The target was dihydrofolate reductase from Pediococcus, the enzyme that reduces dihydrofolate to tetrahydrofolate.

Target sequence: MITMIWAEDDRHGIGRQQSIPWHIPDDMAFFRQTTLDHSVIMGRKTFESIGRPLPRRTNLVLTHHPEHLPSEVRGFSSYEELLASLTKTEKHFVIGGSAVYHKLMPVADELLITKVTGDFQCDVFAPVVDKQKFTLQEERPGKSVPGVPDHVFQQWIRRN

Starting binder, a 63-residue minibinder: MNEAIFREAEELLRTGRAVLPENESRFSQLMQQAHNIAKRDPEWRPRRLRLHRAALQAFIFRD

Predicted structure:
Amino acid sequence: MITMIWAEDDRHGIGRQQSIPWHIPDDMAFFRQTTLDHSVIMGRKTFESIGRPLPRRTNLVLTHHPEHLPSEVRGFSSYEELLASLTKTEKHFVIGGSAVYHKLMPVADELLITKVTGDFQCDVFAPVVDKQKFTLQEERPGKSVPGVPDHVFQQWIRRN
Amino acid sequence: MNEAIFREAEELLRTGRAVLPENESRFSQLMQQAHNIAKRDPEWRPRRLRLHRAALQAFIFRD
């Protein structure tokens, strides 16, 4: 099962200058709880942004230079090789960045999207969800905290 | 001042208090302010990146 997970602002922005322009503890807790003890798939720039492998997750990184990765990280120089390595019975989470989300959208079974209220002047963007291919299955409000951006958690499921 | 924003955020992370519910509003505001500082002034970008990674450590990397 391949799930994409991201948070986006009102303009589908997911980052600015190689970082996330908001800090939402509720969303960070959701991300950790959802991905913990599963595999995570990311591009090289996302791996460099987080600085080290996510603990208690199998880290899969798309890079032209897999030999430069720490030994505990699984590197792949092609999307085809990465996809061939995935077990059908386990959960695999695509965690970014923008290029990886766009490339892997055709094979995603599920989208977990946090809709962050506001325009954070992002310079990288998530794919726009094709409603002919995905159905919004559930939506729930995020925790409201003064001074923290409002947000909503969405689950989209691929149509048959 | 820019320095005070970074120092307060860094101190909250260093002392383990950034994750406490009573600091949720303030820490989120500090992180947003730090981001805006680095957006306007590239000399703060390396310190902002380190702050971001420290926040990941506290919120995402913990077991």
């Amino acid at each position: 099962m391949i799930t994409m997970i991201w948070a986006e602002d009102d303009r589908h922005g997911i980052g600015r200058q190689q970082s996330i322009p908001w800090h939402i503890p509720d969303d960070m807790a959701f991300f950790r709880q959802t991905t913990l003890d599963h595999s995570v798939i990311m591009g090289r720039k996302t791996f460099e942004s987080i600085g080290r492998p996510l603990p208690r997750r199998t880290n899969l990184v798309l890079t032209h230079h897999p030999e430069h990765l720490p030994s505990e990280v699984r590197g792949f120089s092609s999307y085809e090789e990465l996809l061939a390595s995935l077990t059908k019975t386990e959960k695999h989470f695509v965690i970014g960045g923008s290029a990886v989300y766009h490339k892997l959208m055709p094979v995603a079974d599920e989208l977990l999207i946090t809709k962050v209220t506001g325009d954070f002047q992002c310079d990288v963007f998530a794919p726009v969800v094709d409603k002919q291919k995905f159905t919004l299955q559930e939506e729930r409000p995020g925790k409201s905290v003064p001074g923290v951006p409002d947000h909503v958690f969405q689950q989209w499921i691929r149509r048959n | 001042m820019n320095e005070a924003i970074f120092r307060e955020a860094e101190e909250l992370l260093r002392t383990g208090r950034a994750v406490l519910p009573e600091n949720e509003s303030r820490f989120s505001q500090l992180m947003q302010q730090a981001h805006n500082i680095a957006k306007r002034d590239p000399e703060w970008r390396p310190r902002r990146l380190r702050l971001h990674r420290a926040a990941l450590q506290a919120f995402i990397f913990r077991d």

The site combined helical stretches, around target P25–R32 and E48–I50, with loops around target R16–H23, G51–R57, F120–Q121 and K143–P149. The binder met it with helix 2, helix 3 and a short tail. All structures were computed, so every binding effect here is a prediction rather than a measurement. Each step mutated the reference, meaning the best design so far, and was compared with it.

Step 1 was H35→N in helix 2, where the histidine lay against target R16 and P21. The complex was predicted to form about as readily as before, so the reference stayed. The asparagine kept target P21 and hydrogen-bonded to its backbone, which may have offset the lost packing against target R16.

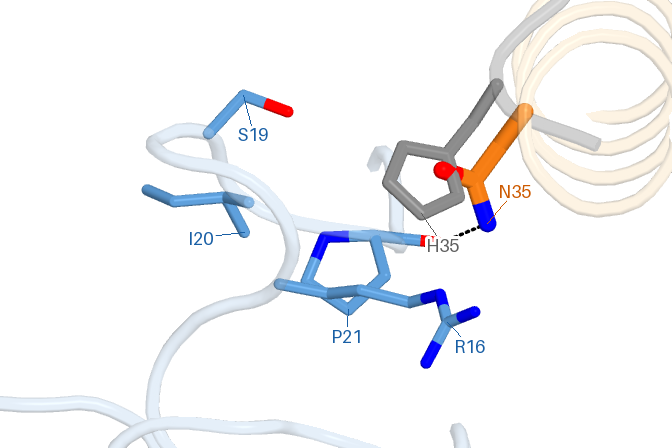
H35→N, with the old side chain in gray, the new in orange, and target R16, S19, I20 and P21 in blue. In every panel, a dashed line is a polar contact in that particular model; only those that persist from model to model count as bonds in the text.

Step 2 was A38→E/F61→Q. Binder A38 grazed target Q17, while F61, in the tail, covered target I50, R52, L54 and P55. The pair left predicted affinity roughly as it was and was not kept. The glutamate remained peripheral. The glutamine retained most of the packing and hydrogen-bonded to target I50 and R52, suggesting that the ring was dispensable.

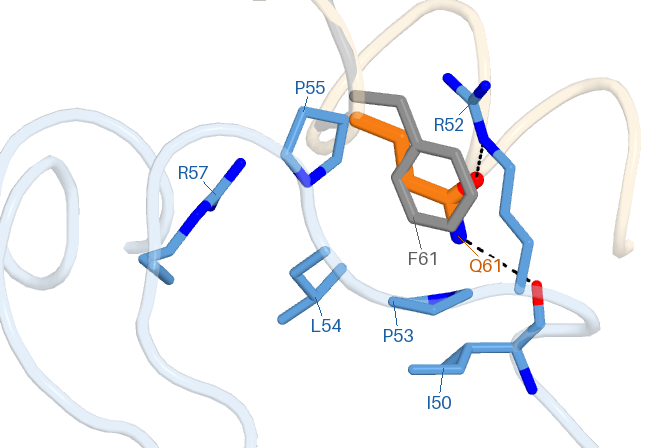
F61→Q beside target I50, R52, L54 and P55.

Step 3 was Q32→S/Q57→L. Binder Q32, in helix 2, hydrogen-bonded to the backbone of target G147 and touched target P149; Q57, in helix 3, bonded to target R52. Modelled binding moved downward, and the reference stood. Serine made no lasting contact, and leucine only rested against target R52. Either lost hydrogen bond could have been responsible.

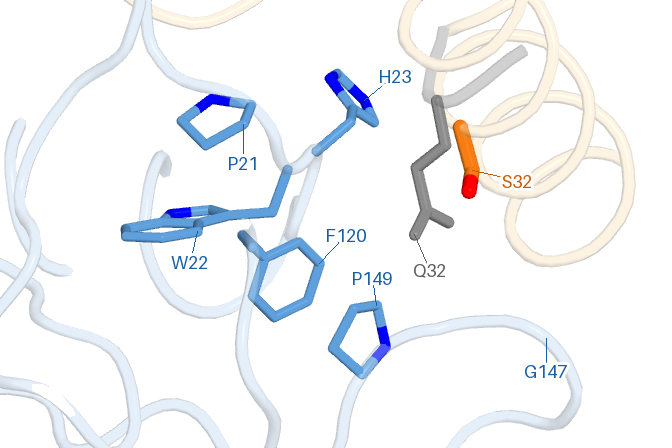
Q32→S near target W22, G147 and P149.

Step 4 was E24→Y/L56→Q. Binder E24, in helix 2, formed a salt bridge with target K143 and touched target P25 and V145; L56, in helix 3, leaned on target I50. With both in place, the binder was predicted to underperform the reference badly and was dropped. Tyrosine kept only target P25, glutamine made glancing contacts, and binder Q32 lost its hold. Losing a charge pair and a hydrophobic contact probably hurt, in unknown shares.

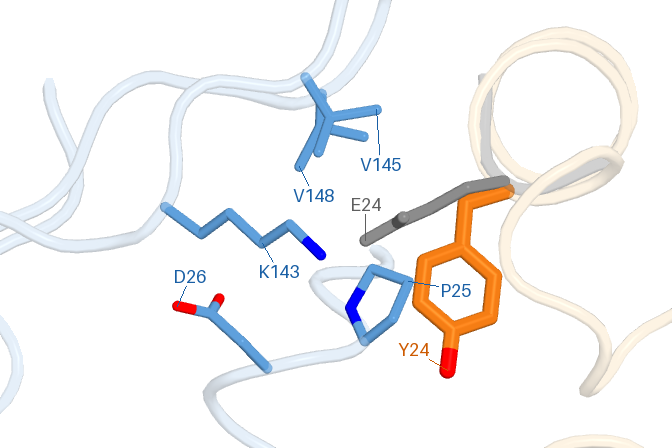
E24→Y among target P25, K143 and V145.

Step 5 was K39→E in helix 2. The lysine hydrogen-bonded to target Q121 but lay against the likewise positive target R16. Predicted affinity increased, and this variant became the reference. The glutamate formed a salt bridge with target R16. Relief of the repulsion was the likely benefit, apparently outweighing contacts lost at binder Q32 and H35.

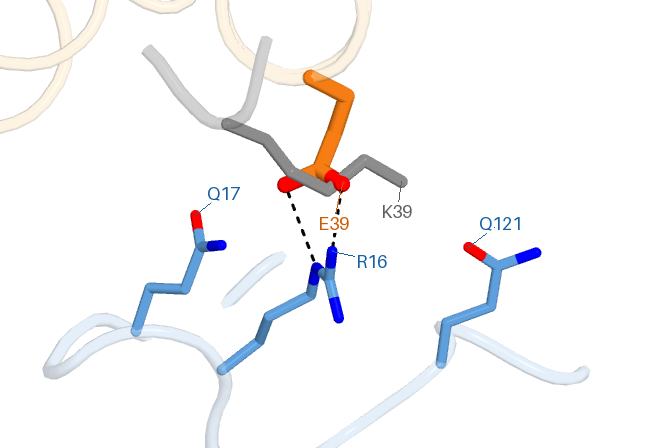
K39→E beside target R16, Q17 and Q121.

Step 6 was Q32→I, at a glutamine that now only brushed target P21, W22 and F120. The complex was expected to form less readily, so Q32 stayed. Isoleucine packed against target W22 and P149, but binder H52, Q57 and F61 each lost a contact. The local packing did not explain the decline; a shift in the binder's seating might.

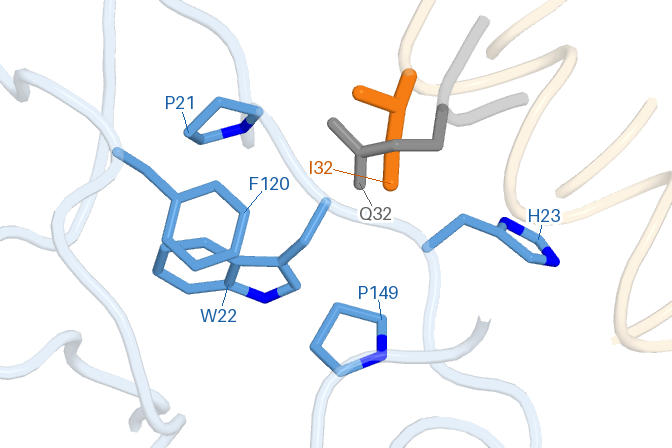
Q32→I near target P21, W22, F120 and P149.

Step 7 was R62→W in the tail, where the arginine rested on target R32. The mutation left computed affinity essentially unchanged and was not adopted. Tryptophan kept that contact and reached target L36, so extra surface at this edge seemed to be worth little.

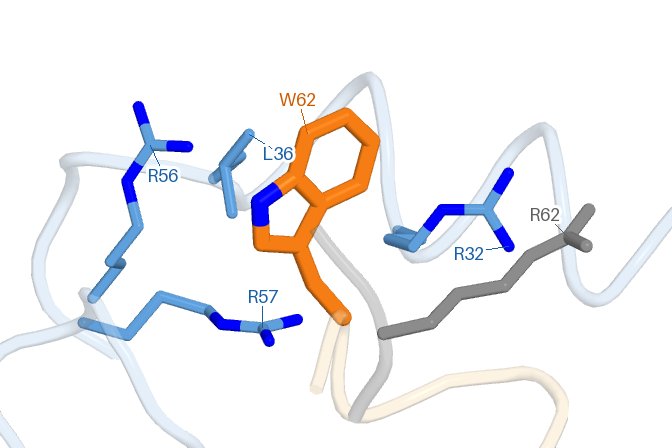
R62→W beside target R32 and L36.

Step 8 was Q29→N in helix 2, where the glutamine skimmed target G147. In the model, binding moved neither up nor down, and Q29 remained. The shorter amide had no stable partner, probably costing little because the original contact was so light.

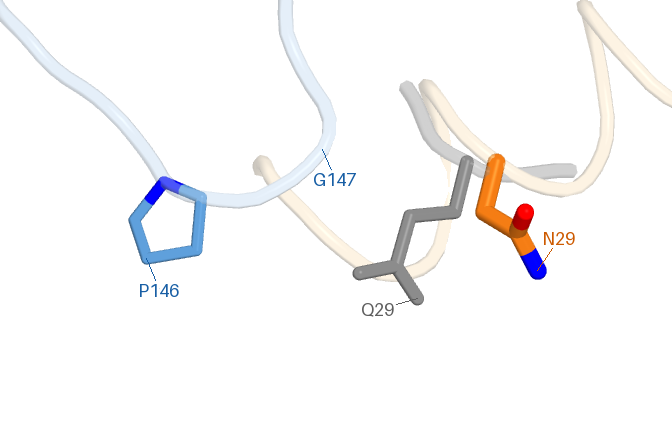
Q29→N near target P146 and G147.

Step 9 was L56→V/F59→Q, both in helix 3. Binder L56 touched target I50, and F59 spanned target H23, P25 and M28. So mutated, the binder fell short of the reference in predicted binding and was set aside. Valine no longer reached target I50, and glutamine kept only target M28. Thinner hydrophobic coverage was the likely cause, though neither mutation was tested alone.

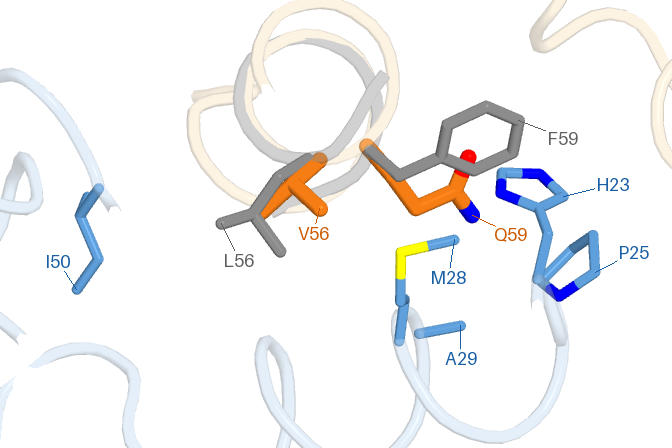
L56→V/F59→Q with target H23, P25, M28 and I50.

Step 10 was F61→A. The ring lay along the target loop from R52 to P55. Affinity was predicted to rise, and the variant, carrying K39→E/F61→A, became the reference. Alanine touched only target R52, but binder Q57 now packed against that residue too, I60 reached target L54, and H52 reached target S19. Removing the ring may have let helix 3 settle more closely.

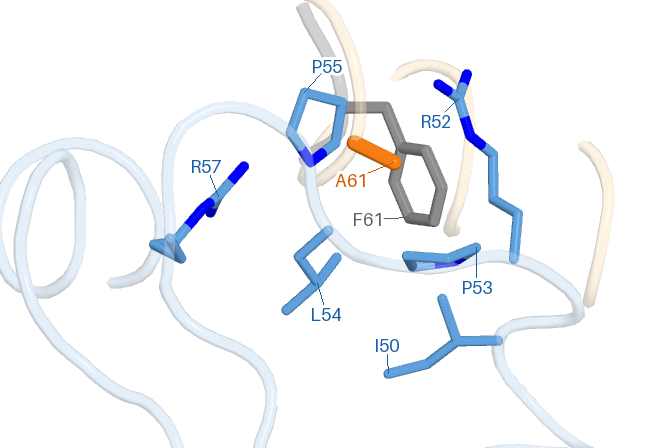
F61→A along target R52, P53, L54 and P55.

Step 11 was S28→I in helix 2. The serine hydrogen-bonded to the backbone of target H23 and touched target V148. The modelled complex formed less readily, and the mutation was discarded. Isoleucine touched target P25, G147 and V148, but the hydrogen bond vanished, as did the packing and salt bridge of binder E24. A branched side chain probably displaced this end of the helix.

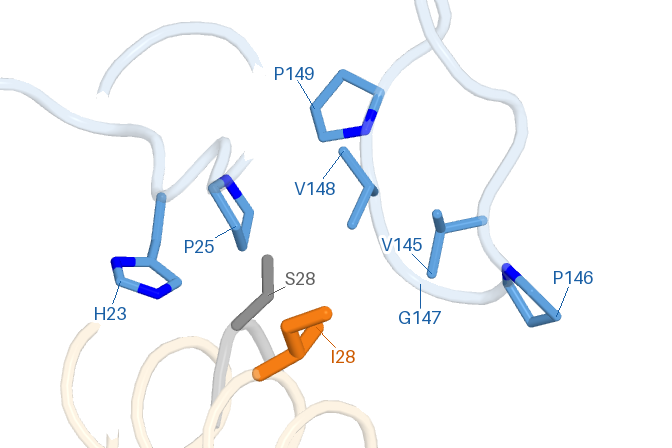
S28→I among target H23, P25, G147 and V148.

Step 12 was R45→T/A61→Y. Binder R45, in helix 3, lay on target Q17 and bonded to its backbone; A61 touched target R52. The pair sharply weakened predicted affinity, leaving the reference in place. Threonine lost target Q17. Tyrosine covered target R52–P55 and bonded to the backbone of target I50 and R52, yet binder H52, Q57 and D63 lost contacts. The missing arginine, renewed bulk in the tail, or both could have been the cause.

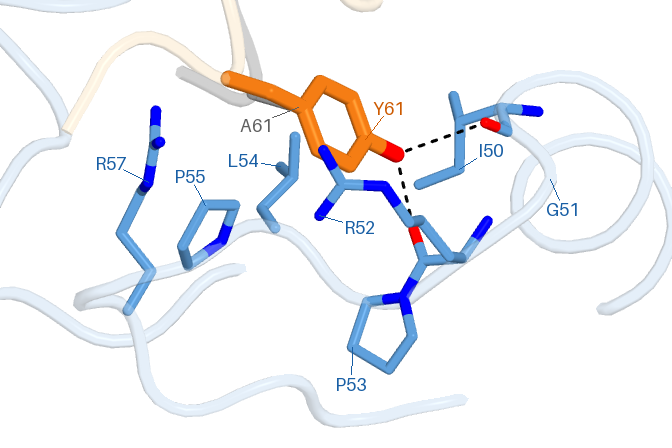
A61→Y along target I50 and R52–P55.

Step 13 was S28→Y, replacing the serine that bridged target H23 and V148. Computed binding moved far downward, and S28 was retained. The ring touched target H23 and G147–P149 without the backbone hydrogen bond, while binder Q29, H35 and E39 lost packing. This suggested that the bulk had pushed helix 2 out of position.

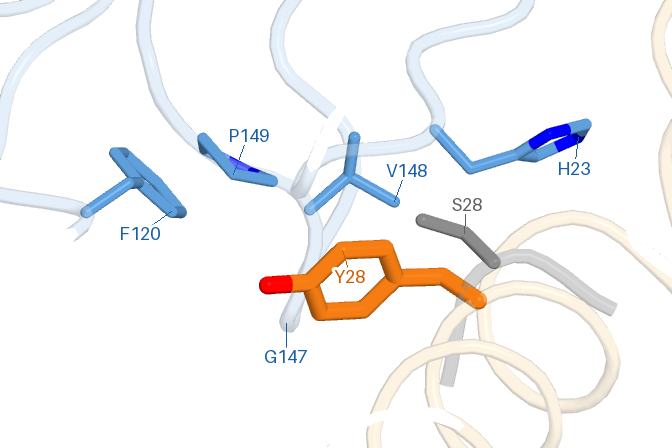
S28→Y among target H23, G147, V148 and P149.

Step 14 was S28→F, at the same serine bonded to target H23. With it, the binder trailed the reference by a wide predicted margin and was not kept. Phenylalanine lay against target H23, P25 and V148, but the hydrogen bond was gone, and binder Q29 and H52 lost contacts. Nonpolar packing again seemed a poor substitute for a small, bonded hydroxyl.

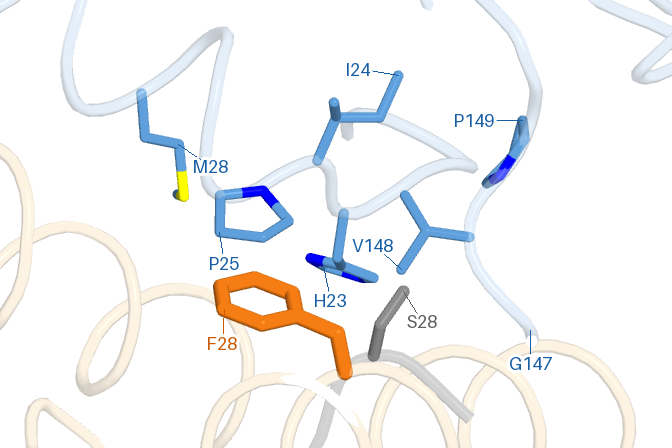
S28→F among target H23, P25 and V148.

Step 15 was S28→D/A61→T, changing the serine at target H23 and V148 and the alanine at target R52. Expected affinity decreased steeply, and the reference held. The binder could not be placed reliably, so no contacts could be read. Burying a carboxylate near the target backbone might be costly, but that was conjecture, and the threonine could have contributed.

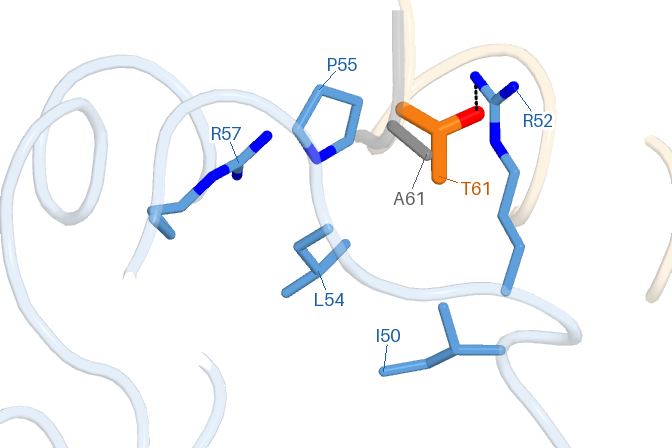
A61→T near target I50, R52, L54 and P55.

Step 16 was E39→F, at the glutamate salt-bridged to target R16. The complex was predicted to form about as readily, so the reference kept E39. Phenylalanine packed against target R16 and Q17, and binder L49 gained target Q18. An aromatic face can pair favorably with arginine, which may have compensated for the salt bridge.

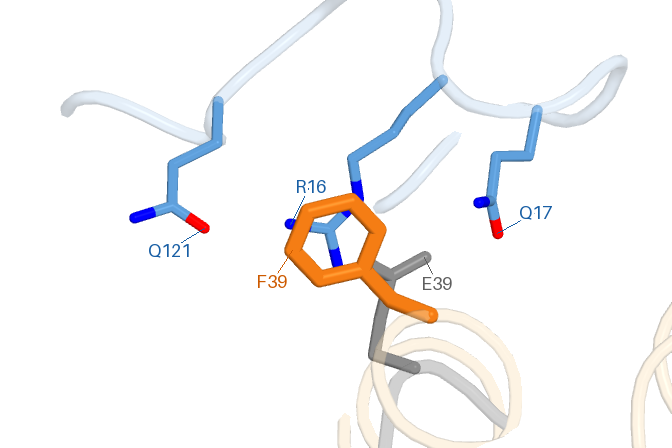
E39→F beside target R16, Q17 and Q121.

Step 17 was H35→S/E39→F. Binder H35 rested on target P21, and E39 paired with target R16. Together the mutations improved predicted affinity, and both entered the reference. Serine kept target P21 and hydrogen-bonded to target R16 through side chain and backbone. Binder N36 also bonded to that arginine, while F39 packed against it and target Q121. Since E39→F alone had been neutral, the gain appeared to need the serine, perhaps because it made room for the arginine. H35→S was not tried without F39.

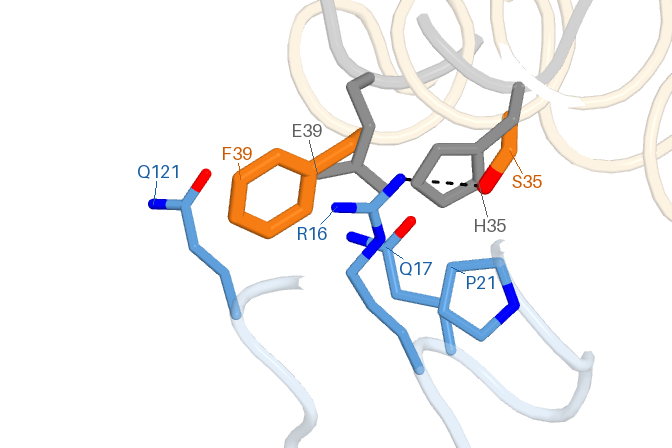
H35→S/E39→F with target R16, Q17, P21 and Q121.

Step 18 was I60→V in helix 3. The isoleucine packed against target M28, F31 and L54, and its backbone bonded to target R57. Modelled binding moved in neither direction, and I60 stayed. Valine kept all of these except target L54, suggesting that the extra carbon mattered little.

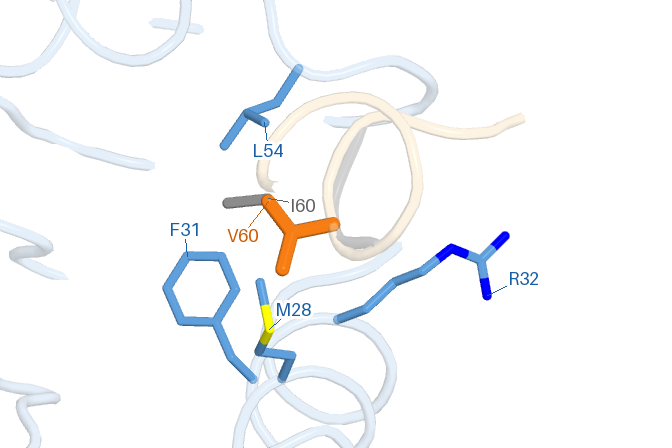
I60→V among target M28, F31 and L54.

The best design overall came from step 17. It carried H35→S/K39→F/F61→A relative to the starting binder and was predicted to bind far better.

Final sequence: MNEAIFREAEELLRTGRAVLPENESRFSQLMQQASNIAFRDPEWRPRRLRLHRAALQAFIARD

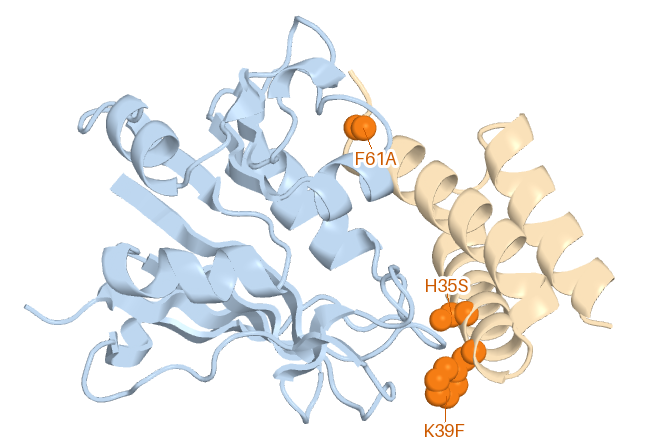
The final complex, with the target in pale blue, the binder in pale orange, and the side chains that differ from the start as orange spheres.

Along helix 2, the predictions favored a small hydrogen-bonding serine at binder position 28, facing the backbone of target H23. Isoleucine there lowered predicted binding, and aromatic rings lowered it greatly. Near target R16, they favored glutamate or phenylalanine over a positively charged lysine at binder position 39, with F39 and S35 together doing best. Glutamine was preferred to isoleucine at binder position 32.

Along helix 3 and the tail, the predictions favored hydrophobic side chains at binder positions 56, 59 and 60, covering target I50, M28 and F31, followed by a small alanine at 61. Binder E24, R45, L56, Q57 and F59 looked worth preserving, though each was changed only in a pair. Binder positions 29 and 62 tolerated the substitutions tried, and 60 accepted valine. The main things to avoid were positive charge beside target R16, reduced hydrophobic coverage by helix 3, and bulk at binder positions 28 or 61 that gained contacts at the expense of other residues.